The starting design was an 81-residue minibinder that lay with its first and third helices against 6,7-dimethyl-8-ribityllumazine synthase from Alphaproteobacteria. All structures and binding outcomes described here were computed by prediction, and none was measured.

Target sequence: MSKRVLIVEARFYADIADMMFDAAADVLKKSAIQFDRISLPGSFELAPAIAMAAQTGKYDGYLALGCVIKGETNHFELVCNEAARAIQNLSVERQLPIGFGLITAYNDEQAWARARVDGENYGGRAAAACLRMMELKAGFQAPSAKLKVSN

Starting binder sequence: MRSLSEELERIFRRKYGKGIEELREADDETVRRAAAYARFFLRILRRRGEIEEYPPADMSTESARAALDMAVEAIERERRQ

Backbone model:
């Protein structure tokens, strides 16, 4: 039975969202992981969407993708901190395997550098983290098996 | 240090084995995927004031090809300068 990941993406910056999704999808496909894609208005919606989806039992892991670029307002830090806190709370309290790919940048050039597959590749790195957390959780849930330490 | 256009071409060659001009003739899915990179490139150019138009944002293949065409035009203009 193949594993399934839910990708939730914030599309406030649709072009960045598509780049991150493209990189993440490549990682999942190479590992033969099935996935669904849900698009959301912004990064505040990432954690609530995962929380709702987790109740269905359909997914083995979750991938949250988003981008926040500092504007002329002071809301940048609020969005970044609250999105990260909420995702981390889900990971710990609900024991969900979550890859977290939130680009936080001061300008478009930084966001580009972080999204690029030949740069920091935040989308691809978040997908890899998701897969590793899924592997780790499955390893702990094996009833008679000892935990194997590997990467 | 690479220019933004050189970075875009490097991504396309590594990811698709093709330059941006060759990608315009690729299958629809490849064109739509490549267009995301082209749109972001064009967004940066527009913010810098180097182009006046932003490509169509919808997800159709026609809009994706338009984004690739605009990116090719911007790169060619840069090379002539």
């Amino acid at each position: 039975m193949s594993k399934r990941v839910l990708i939730v993406e914030a599309r406030f910056y649709a072009d960045i969202a598509d780049m991150m999704f493209d990189a993440a999808a490549d990682v999942l496909k190479k590992s033969a992981i099935q996935f669904d894609r849900i698009s959301l208005p912004g990064s505040f919606e990432l954690a609530p969407a995962i929380a709702m989806a987790a109740q269905t039992g359909k997914y083995d892991g979750y991938l949250a993708l988003g981008c926040v670029i500092k504007g002329e307002t002071n809301h940048f830090e609020l969005v970044c901190n609250e999105a990260a806190r909420a995702i981390q709370n889900l990971s710990v309290e609900r024991q969900l395997p979550i890859g977290f790919g939130l680009i936080t940048a001061y300008n478009d050039e930084q966001a580009w550098a972080r999204a690029r597959v030949d740069g920091e590749n935040y989308g691809g790195r978040a997908a890899a983290a998701c897969l590793r957390m899924m592997e780790l959780k499955a390893g702990f849930q094996a009833p008679s098996a000892k935990l194997k330490v590997s990467n | 240090m690479r220019s933004l256009s050189e970075e875009l071409e490097r991504i396309f060659r590594r990811k698709y084995g093709k330059g941006i001009e060759e990608l315009r003739e690729a299958d629809d899915e490849t064109v739509r995927r490549a267009a995301a990179y082209a749109r972001f490139f064009l967004r940066i150019l527009r913010r810098r004031g180097e182009i006046e138009e932003y490509p169509p944002a919808d997800m159709s293949t026609e809009s994706a090809r338009a984004a690739l065409d605009m990116a090719v035009e911007a790169i060619e203009r840069e090379r002539r300068q």

On binder helix 3, Ala36, Tyr37, Phe40 and Ile44 covered a surface running from target Met19 to Trp112, while Arg33, Arg43, Arg47 and Arg48 paired with the surrounding acidic residues. From helix 1, Leu4 and Ile11 leaned on target Trp112, and Glu7, Arg10 and Lys15 formed salt bridges. This design was the initial reference, meaning the best design so far, from which each variant was made and against which it was judged.

Ile44Met, in helix 3, outperformed the starting design in silico and became the reference. Isoleucine had touched target Asp108, Glu109 and Trp112. Methionine stayed against Glu109 and Trp112, while binder Leu4 eased away from that tryptophan. A flexible, unbranched chain may fit the ring better, though the contacts alone do not explain the gain.

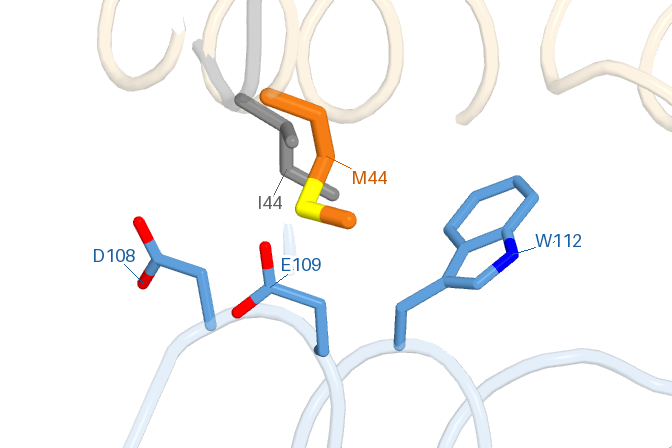
Ile44Met, with the old side chain in gray, the new one in orange, and target Asp108, Glu109 and Trp112 in blue. Throughout, dashed lines are the polar contacts of just the one model drawn; a bond that most other predictions lack is treated as absent in the text.

With Ala36Gln, the modelled interaction got far weaker, and the swap was dropped. The alanine methyl group had nestled against target Asp18 and Met19, whereas the variant had no reliable placement on the target. There was probably too little room for a longer side chain.

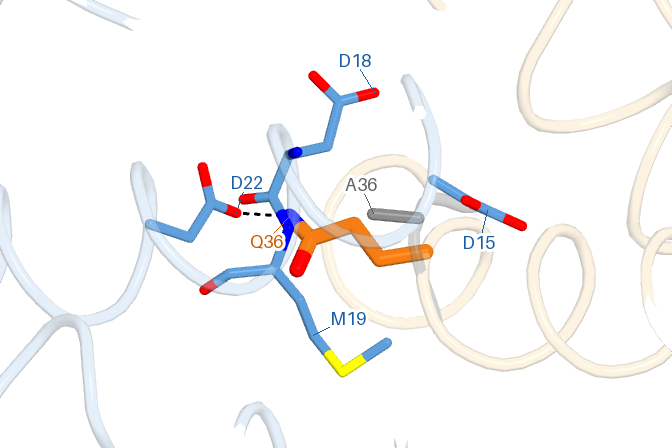
Ala36Gln beside target Asp15, Asp18, Met19 and Asp22.

Tyr16Ser/Ala36Trp/Arg43Ile underperformed badly in silico and was discarded. Tyr16, in helix 1, had only grazed target Asp22, but Arg43 had formed a salt bridge with target Asp15. Losing that charge or forcing a large ring into position 36 could each explain why no convincing complex emerged.

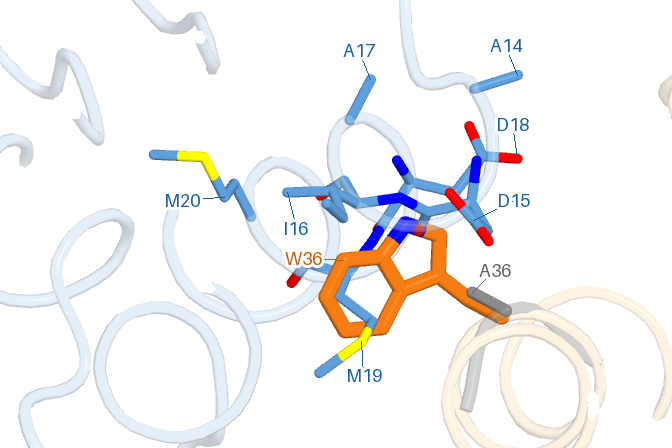
Ala36Trp laid onto the earlier design's pose, near target Asp15, Asp18 and Met19.

Tyr37Arg was predicted to be very harmful, so the reference stood. Tyrosine had rested on target Met19 and hydrogen-bonded to target Asp22. Arginine might seem a natural partner for an aspartate, yet the binder's position became uncertain, suggesting that positive charge could not replace tyrosine's particular fit.

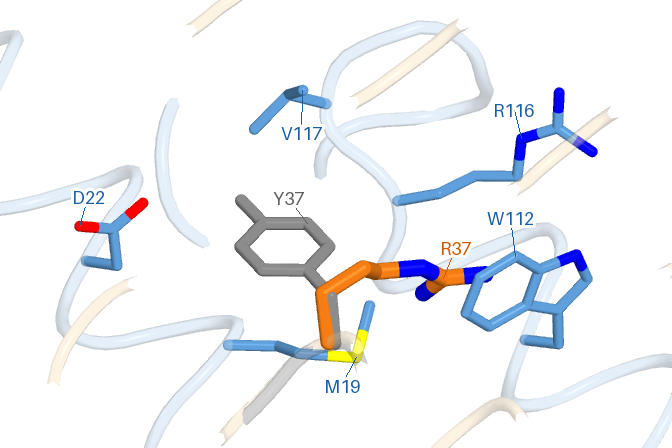
Tyr37Arg laid onto the earlier design's pose, among target Met19, Asp22, Trp112, Arg116 and Val117.

The Arg43Leu variant was expected to be a much weaker binder and was set aside. Leucine could not maintain the salt bridge to target Asp15, and no dependable binding arrangement was found. This acidic area probably favors a positive side chain over a hydrophobic one, consistent with the earlier variant carrying isoleucine here.

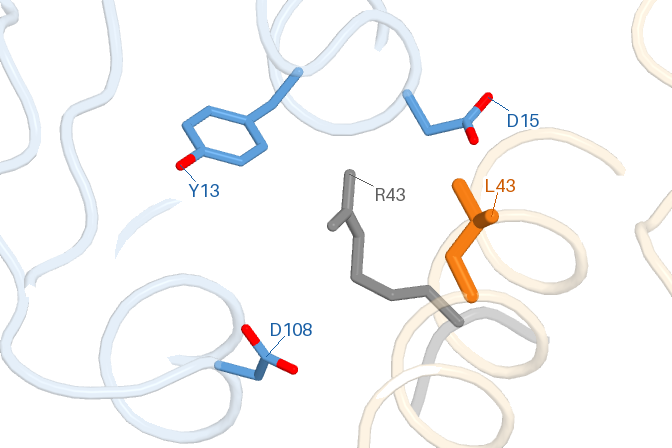
Arg43Leu with target Tyr13, Asp15 and Asp108.

Leu4Ile/Arg14Asn/Ala36His made the modelled interaction much weaker and was not kept. In helix 1, Leu4 and Arg14 had merely brushed target Trp112 and Asp118, respectively. Histidine crowding target Asp18 and Met19 is therefore the likeliest cause, although the variant gave no trustworthy structure in which to check.

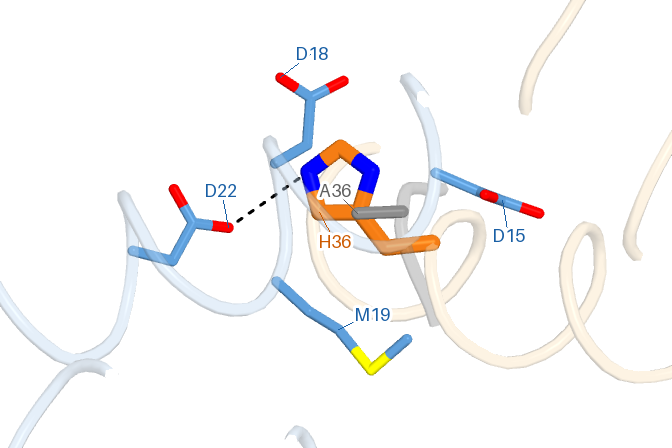
Ala36His next to target Asp15, Asp18, Met19 and Asp22.

Arg33His/Arg39Phe/Phe40Thr, all in helix 3, fell far short of the reference in silico and was rejected. Arg33 had paired with target Asp22 and Asp26, Arg39 had skimmed target Asp15, and Phe40 had filled the space among target Ile16, Met19, Ala111 and Trp112. Removing charge pairing and hydrophobic bulk together plausibly explains the absence of a well-defined complex.

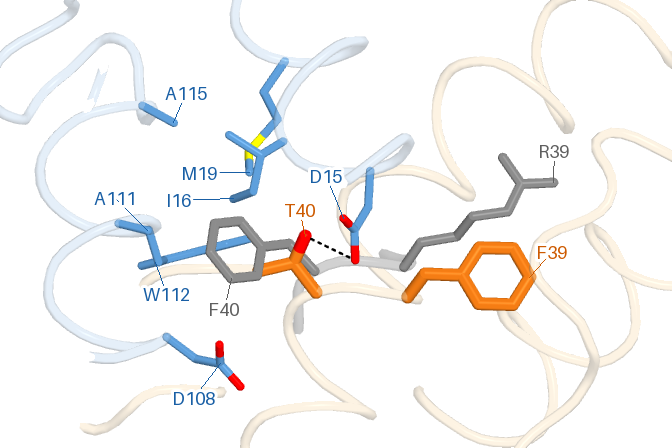
Phe40Thr and Arg39Phe near target Asp15, Ile16, Met19, Ala111 and Trp112.

Tyr37Phe was predicted to be severely harmful and went no further. The swap removed only the hydroxyl that had bonded to target Asp22, yet the binder could no longer be placed with confidence. A ring against target Met19 was apparently insufficient without a suitable hydrogen-bonding group.

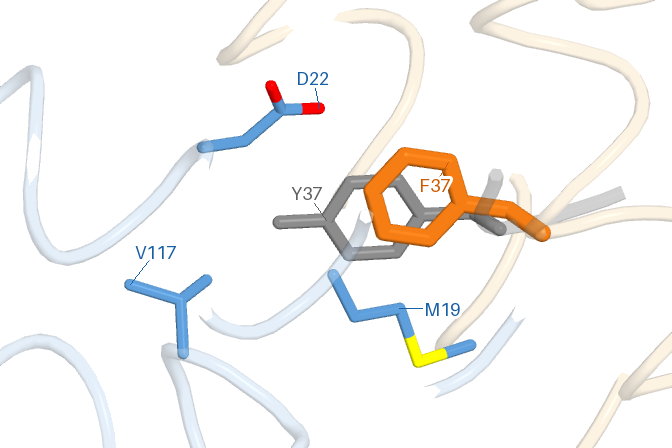
Tyr37Phe alongside target Met19, Asp22 and Val117.

Ala36Leu underperformed by a wide margin in silico, leaving the reference unchanged. Leucine is chemically compatible with target Met19, but like glutamine it yielded no credible bound structure. When polar and nonpolar replacements both fare poorly, size is the more likely constraint.

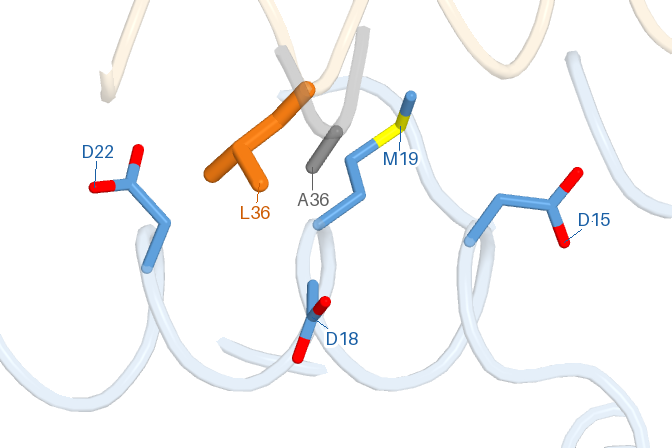
Ala36Leu facing target Asp15, Asp18, Met19 and Asp22.

With Phe40Met, the modelled interaction got stronger, and the swap joined Met44 in the reference. Methionine preserved the packing against target Ile16, Met19 and Trp112, gave up Ala111, and reached Asp15 and Asp108. Binder Tyr37 also came against target Trp112. A pliable hydrophobic chain may follow this surface more closely than a rigid ring.

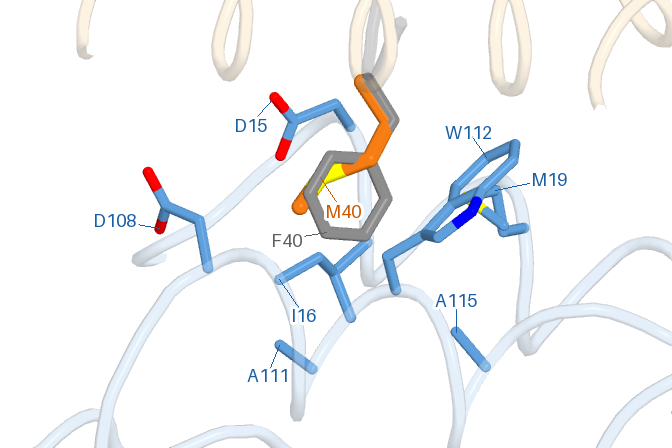
Phe40Met among target Asp15, Ile16, Met19, Asp108, Ala111 and Trp112.

Ala36Ser/Arg47Lys/Ala57Pro was expected to bind far more weakly and was abandoned. Arg47, in helix 3, had bridged to target Glu72 and Asp108, while Ala57, in a loop, had no lasting partner. Serine added a hydroxyl at a seemingly tight spot, lysine altered the reach of the charge, and proline restricted the backbone. With no reliable complex, these effects could not be separated.

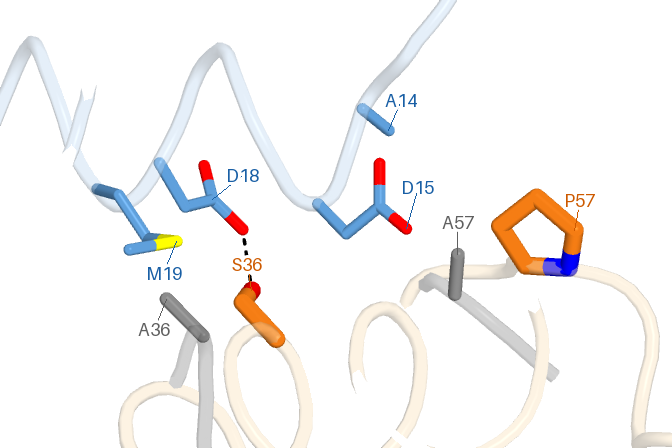
Ala36Ser and Ala57Pro with target Ala14, Asp15, Asp18 and Met19.

Arg14Lys/Arg33Asn/Met40Gln greatly underperformed in silico and was not retained. Asparagine could not reproduce Arg33's salt bridges to target Asp22 and Asp26, and glutamine put a polar amide where methionine had met target Ile16, Met19 and Trp112. Either seems likelier than the conservative swap at position 14 to have left the binding mode unresolved.

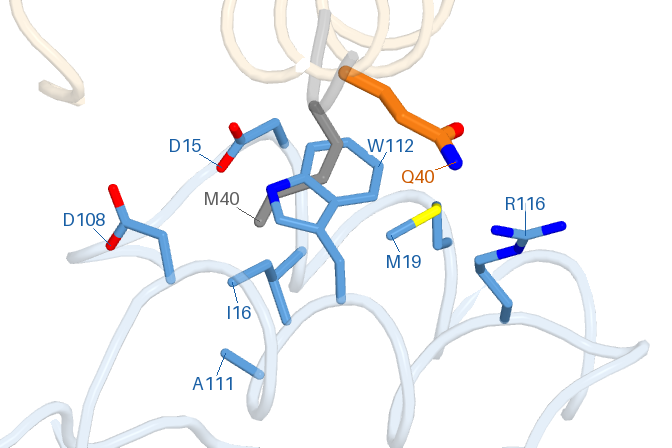
Met40Gln near target Ile16, Met19, Asp108 and Trp112.

Lys15Met/Glu21Asp/Ala57Tyr made the modelled interaction far stronger and became the reference. In helix 1, position 15 exchanged salt bridges with target Asp22 and Asp26 for hydrophobic contact with target Val117. Tyr57 reached from the loop to hydrogen-bond with target Arg11 and Asp18 and lie against Ala14, while binder Asp21, in helix 2, stayed clear of the interface.

Elsewhere, binder Arg32 gained a salt bridge to target Asp22, although binder Glu29 also approached that like charge. Binder Tyr37 now touched target Arg116, and binder Glu7 and Ile11 lost some contacts. The loop's new foothold and the Met15 packing may both have helped, but neither was tested alone.

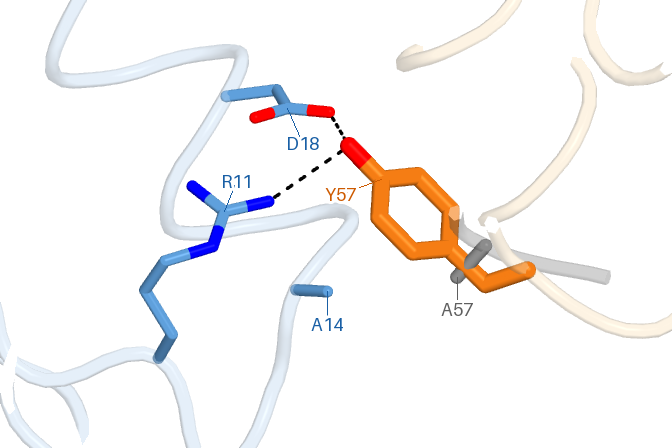
Ala57Tyr beside target Arg11, Ala14 and Asp18.

Leu8Val/Arg14Lys/Tyr57Phe was expected to be a weaker binder, and the reference held. Val8 and Lys14, in helix 1, touched target Trp112 and Asp118, respectively, and the salt bridge to Asp118 passed from binder position 14 to Arg10. Phe57 lay against target Ala14 and Asp15 but lacked the hydrogen bonds to target Arg11 and Asp18. This suggests that the tyrosine hydroxyl mattered, though the other swaps may have contributed.

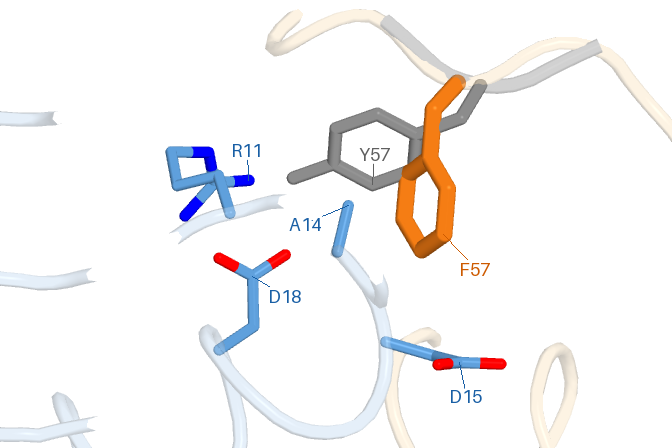
Tyr57Phe with target Arg11, Ala14, Asp15 and Asp18.

Ile11Tyr/Arg33Tyr/Tyr37Ile was predicted to be highly harmful and was discarded. In the reference, Ile11 sat against target Trp112 and Arg116, Arg33 paired with target Asp26, and Tyr37 now hydrogen-bonded to the backbone of target Val117. Added bulk at position 11 and the loss of those polar links could all explain why the variant found no clear placement.

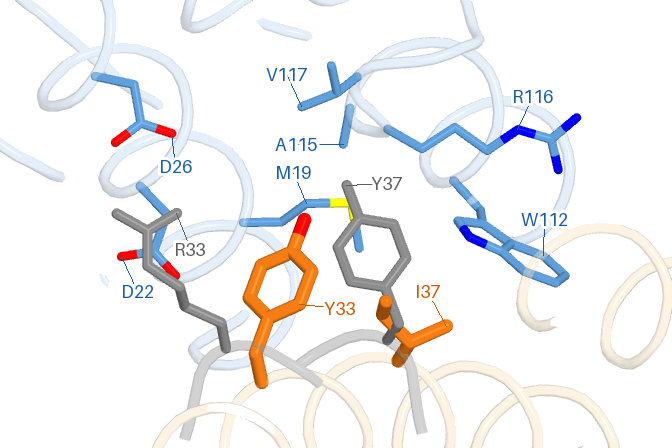
Tyr37Ile and Arg33Tyr near target Met19, Asp22, Asp26, Arg116 and Val117.

Ser5Ala/Arg13Glu/Met59Pro outperformed the reference in silico and replaced it. Positions 5 and 13, in helix 1, had no persistent target contact before or after, and proline in the loop gave up methionine's glancing touch on target Arg11. Binder Glu7, Arg14 and Ala36 gained packing against target Trp112, Asp118 and Asp15, respectively. Meanwhile, binder Met40 left target Met19, and binder Arg43 and Tyr54 lost their polar links to target Asp15. These mixed shifts do not explain the gain, which may reflect an effect on the binder's own shape.

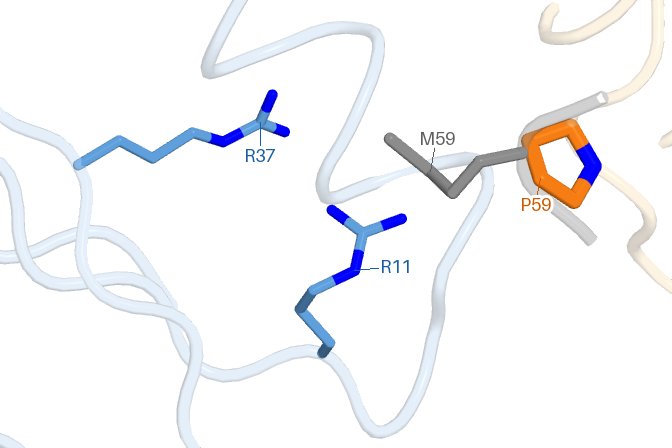
Met59Pro shown with the target's Arg11 and Arg37.

With Tyr37Glu/Met44Ile/Tyr57Glu, the modelled interaction got weaker, and the swaps were not adopted. Glu37 still lay against target Met19 and Arg116 and hydrogen-bonded to target Trp112 instead of Val117, perhaps explaining why this replacement left a defined complex. Ile44 touched the same residues as methionine but reversed an earlier favorable swap. Glu57 disengaged from the target, possibly repelled by target Asp18. Any of these changes could have contributed to the decline.

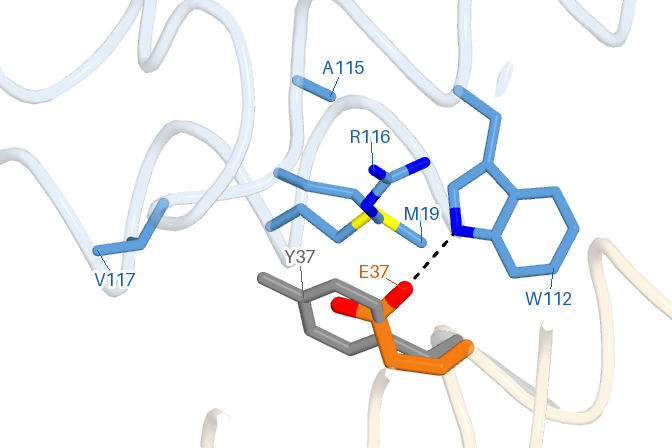
Tyr37Glu among target Met19, Trp112, Ala115, Arg116 and Val117.

The best design overall carried Ser5Ala/Arg13Glu/Lys15Met/Glu21Asp/Phe40Met/Ile44Met/Ala57Tyr/Met59Pro. It was expected to be a far stronger binder than the starting design, and its interface was predicted with confidence.

Final binder sequence: MRSLAEELERIFERMYGKGIDELREADDETVRRAAAYARMFLRMLRRRGEIEEYPPYDPSTESARAALDMAVEAIERERRQ

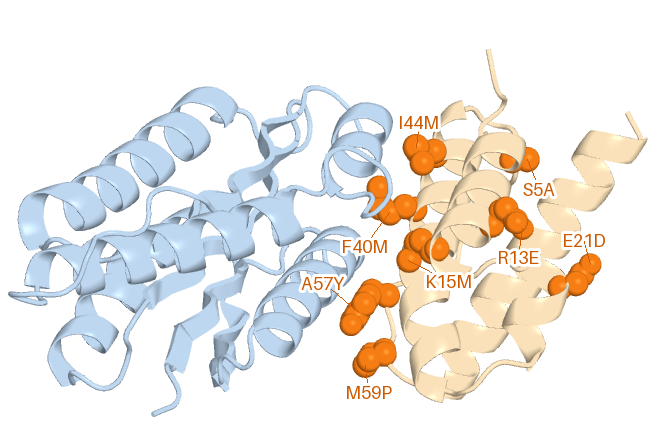
The whole final complex, with the target in pale blue, the binder in pale orange, and side chains that differ from the start as orange spheres.

Against this target, the predictions favored a flexible hydrophobic center bordered by positive charge. Methionine suited binder positions 40 and 44, each supported by a single swap, and joined Leu4, Leu8 and Ile11 around target Trp112. Binder position 36 did best as alanine, and position 37 as tyrosine, which combined packing on target Met19 with a hydrogen bond. Binder arginines 32, 33, 39, 43, 47 and 48 met the acidic rim, with the clearest evidence for Arg43, even though its partners shifted to target Glu72 and Asp108. Binder Met15 and Tyr57 extended the interface, although their support came only from combined swaps.

The predictions argued against enlarging position 36, replacing Tyr37 with phenylalanine or arginine, and making position 43 hydrophobic. Less directly, they also disfavored polar side chains at 40, removal of the charge at 33, and loss of the tyrosine hydroxyl at 57.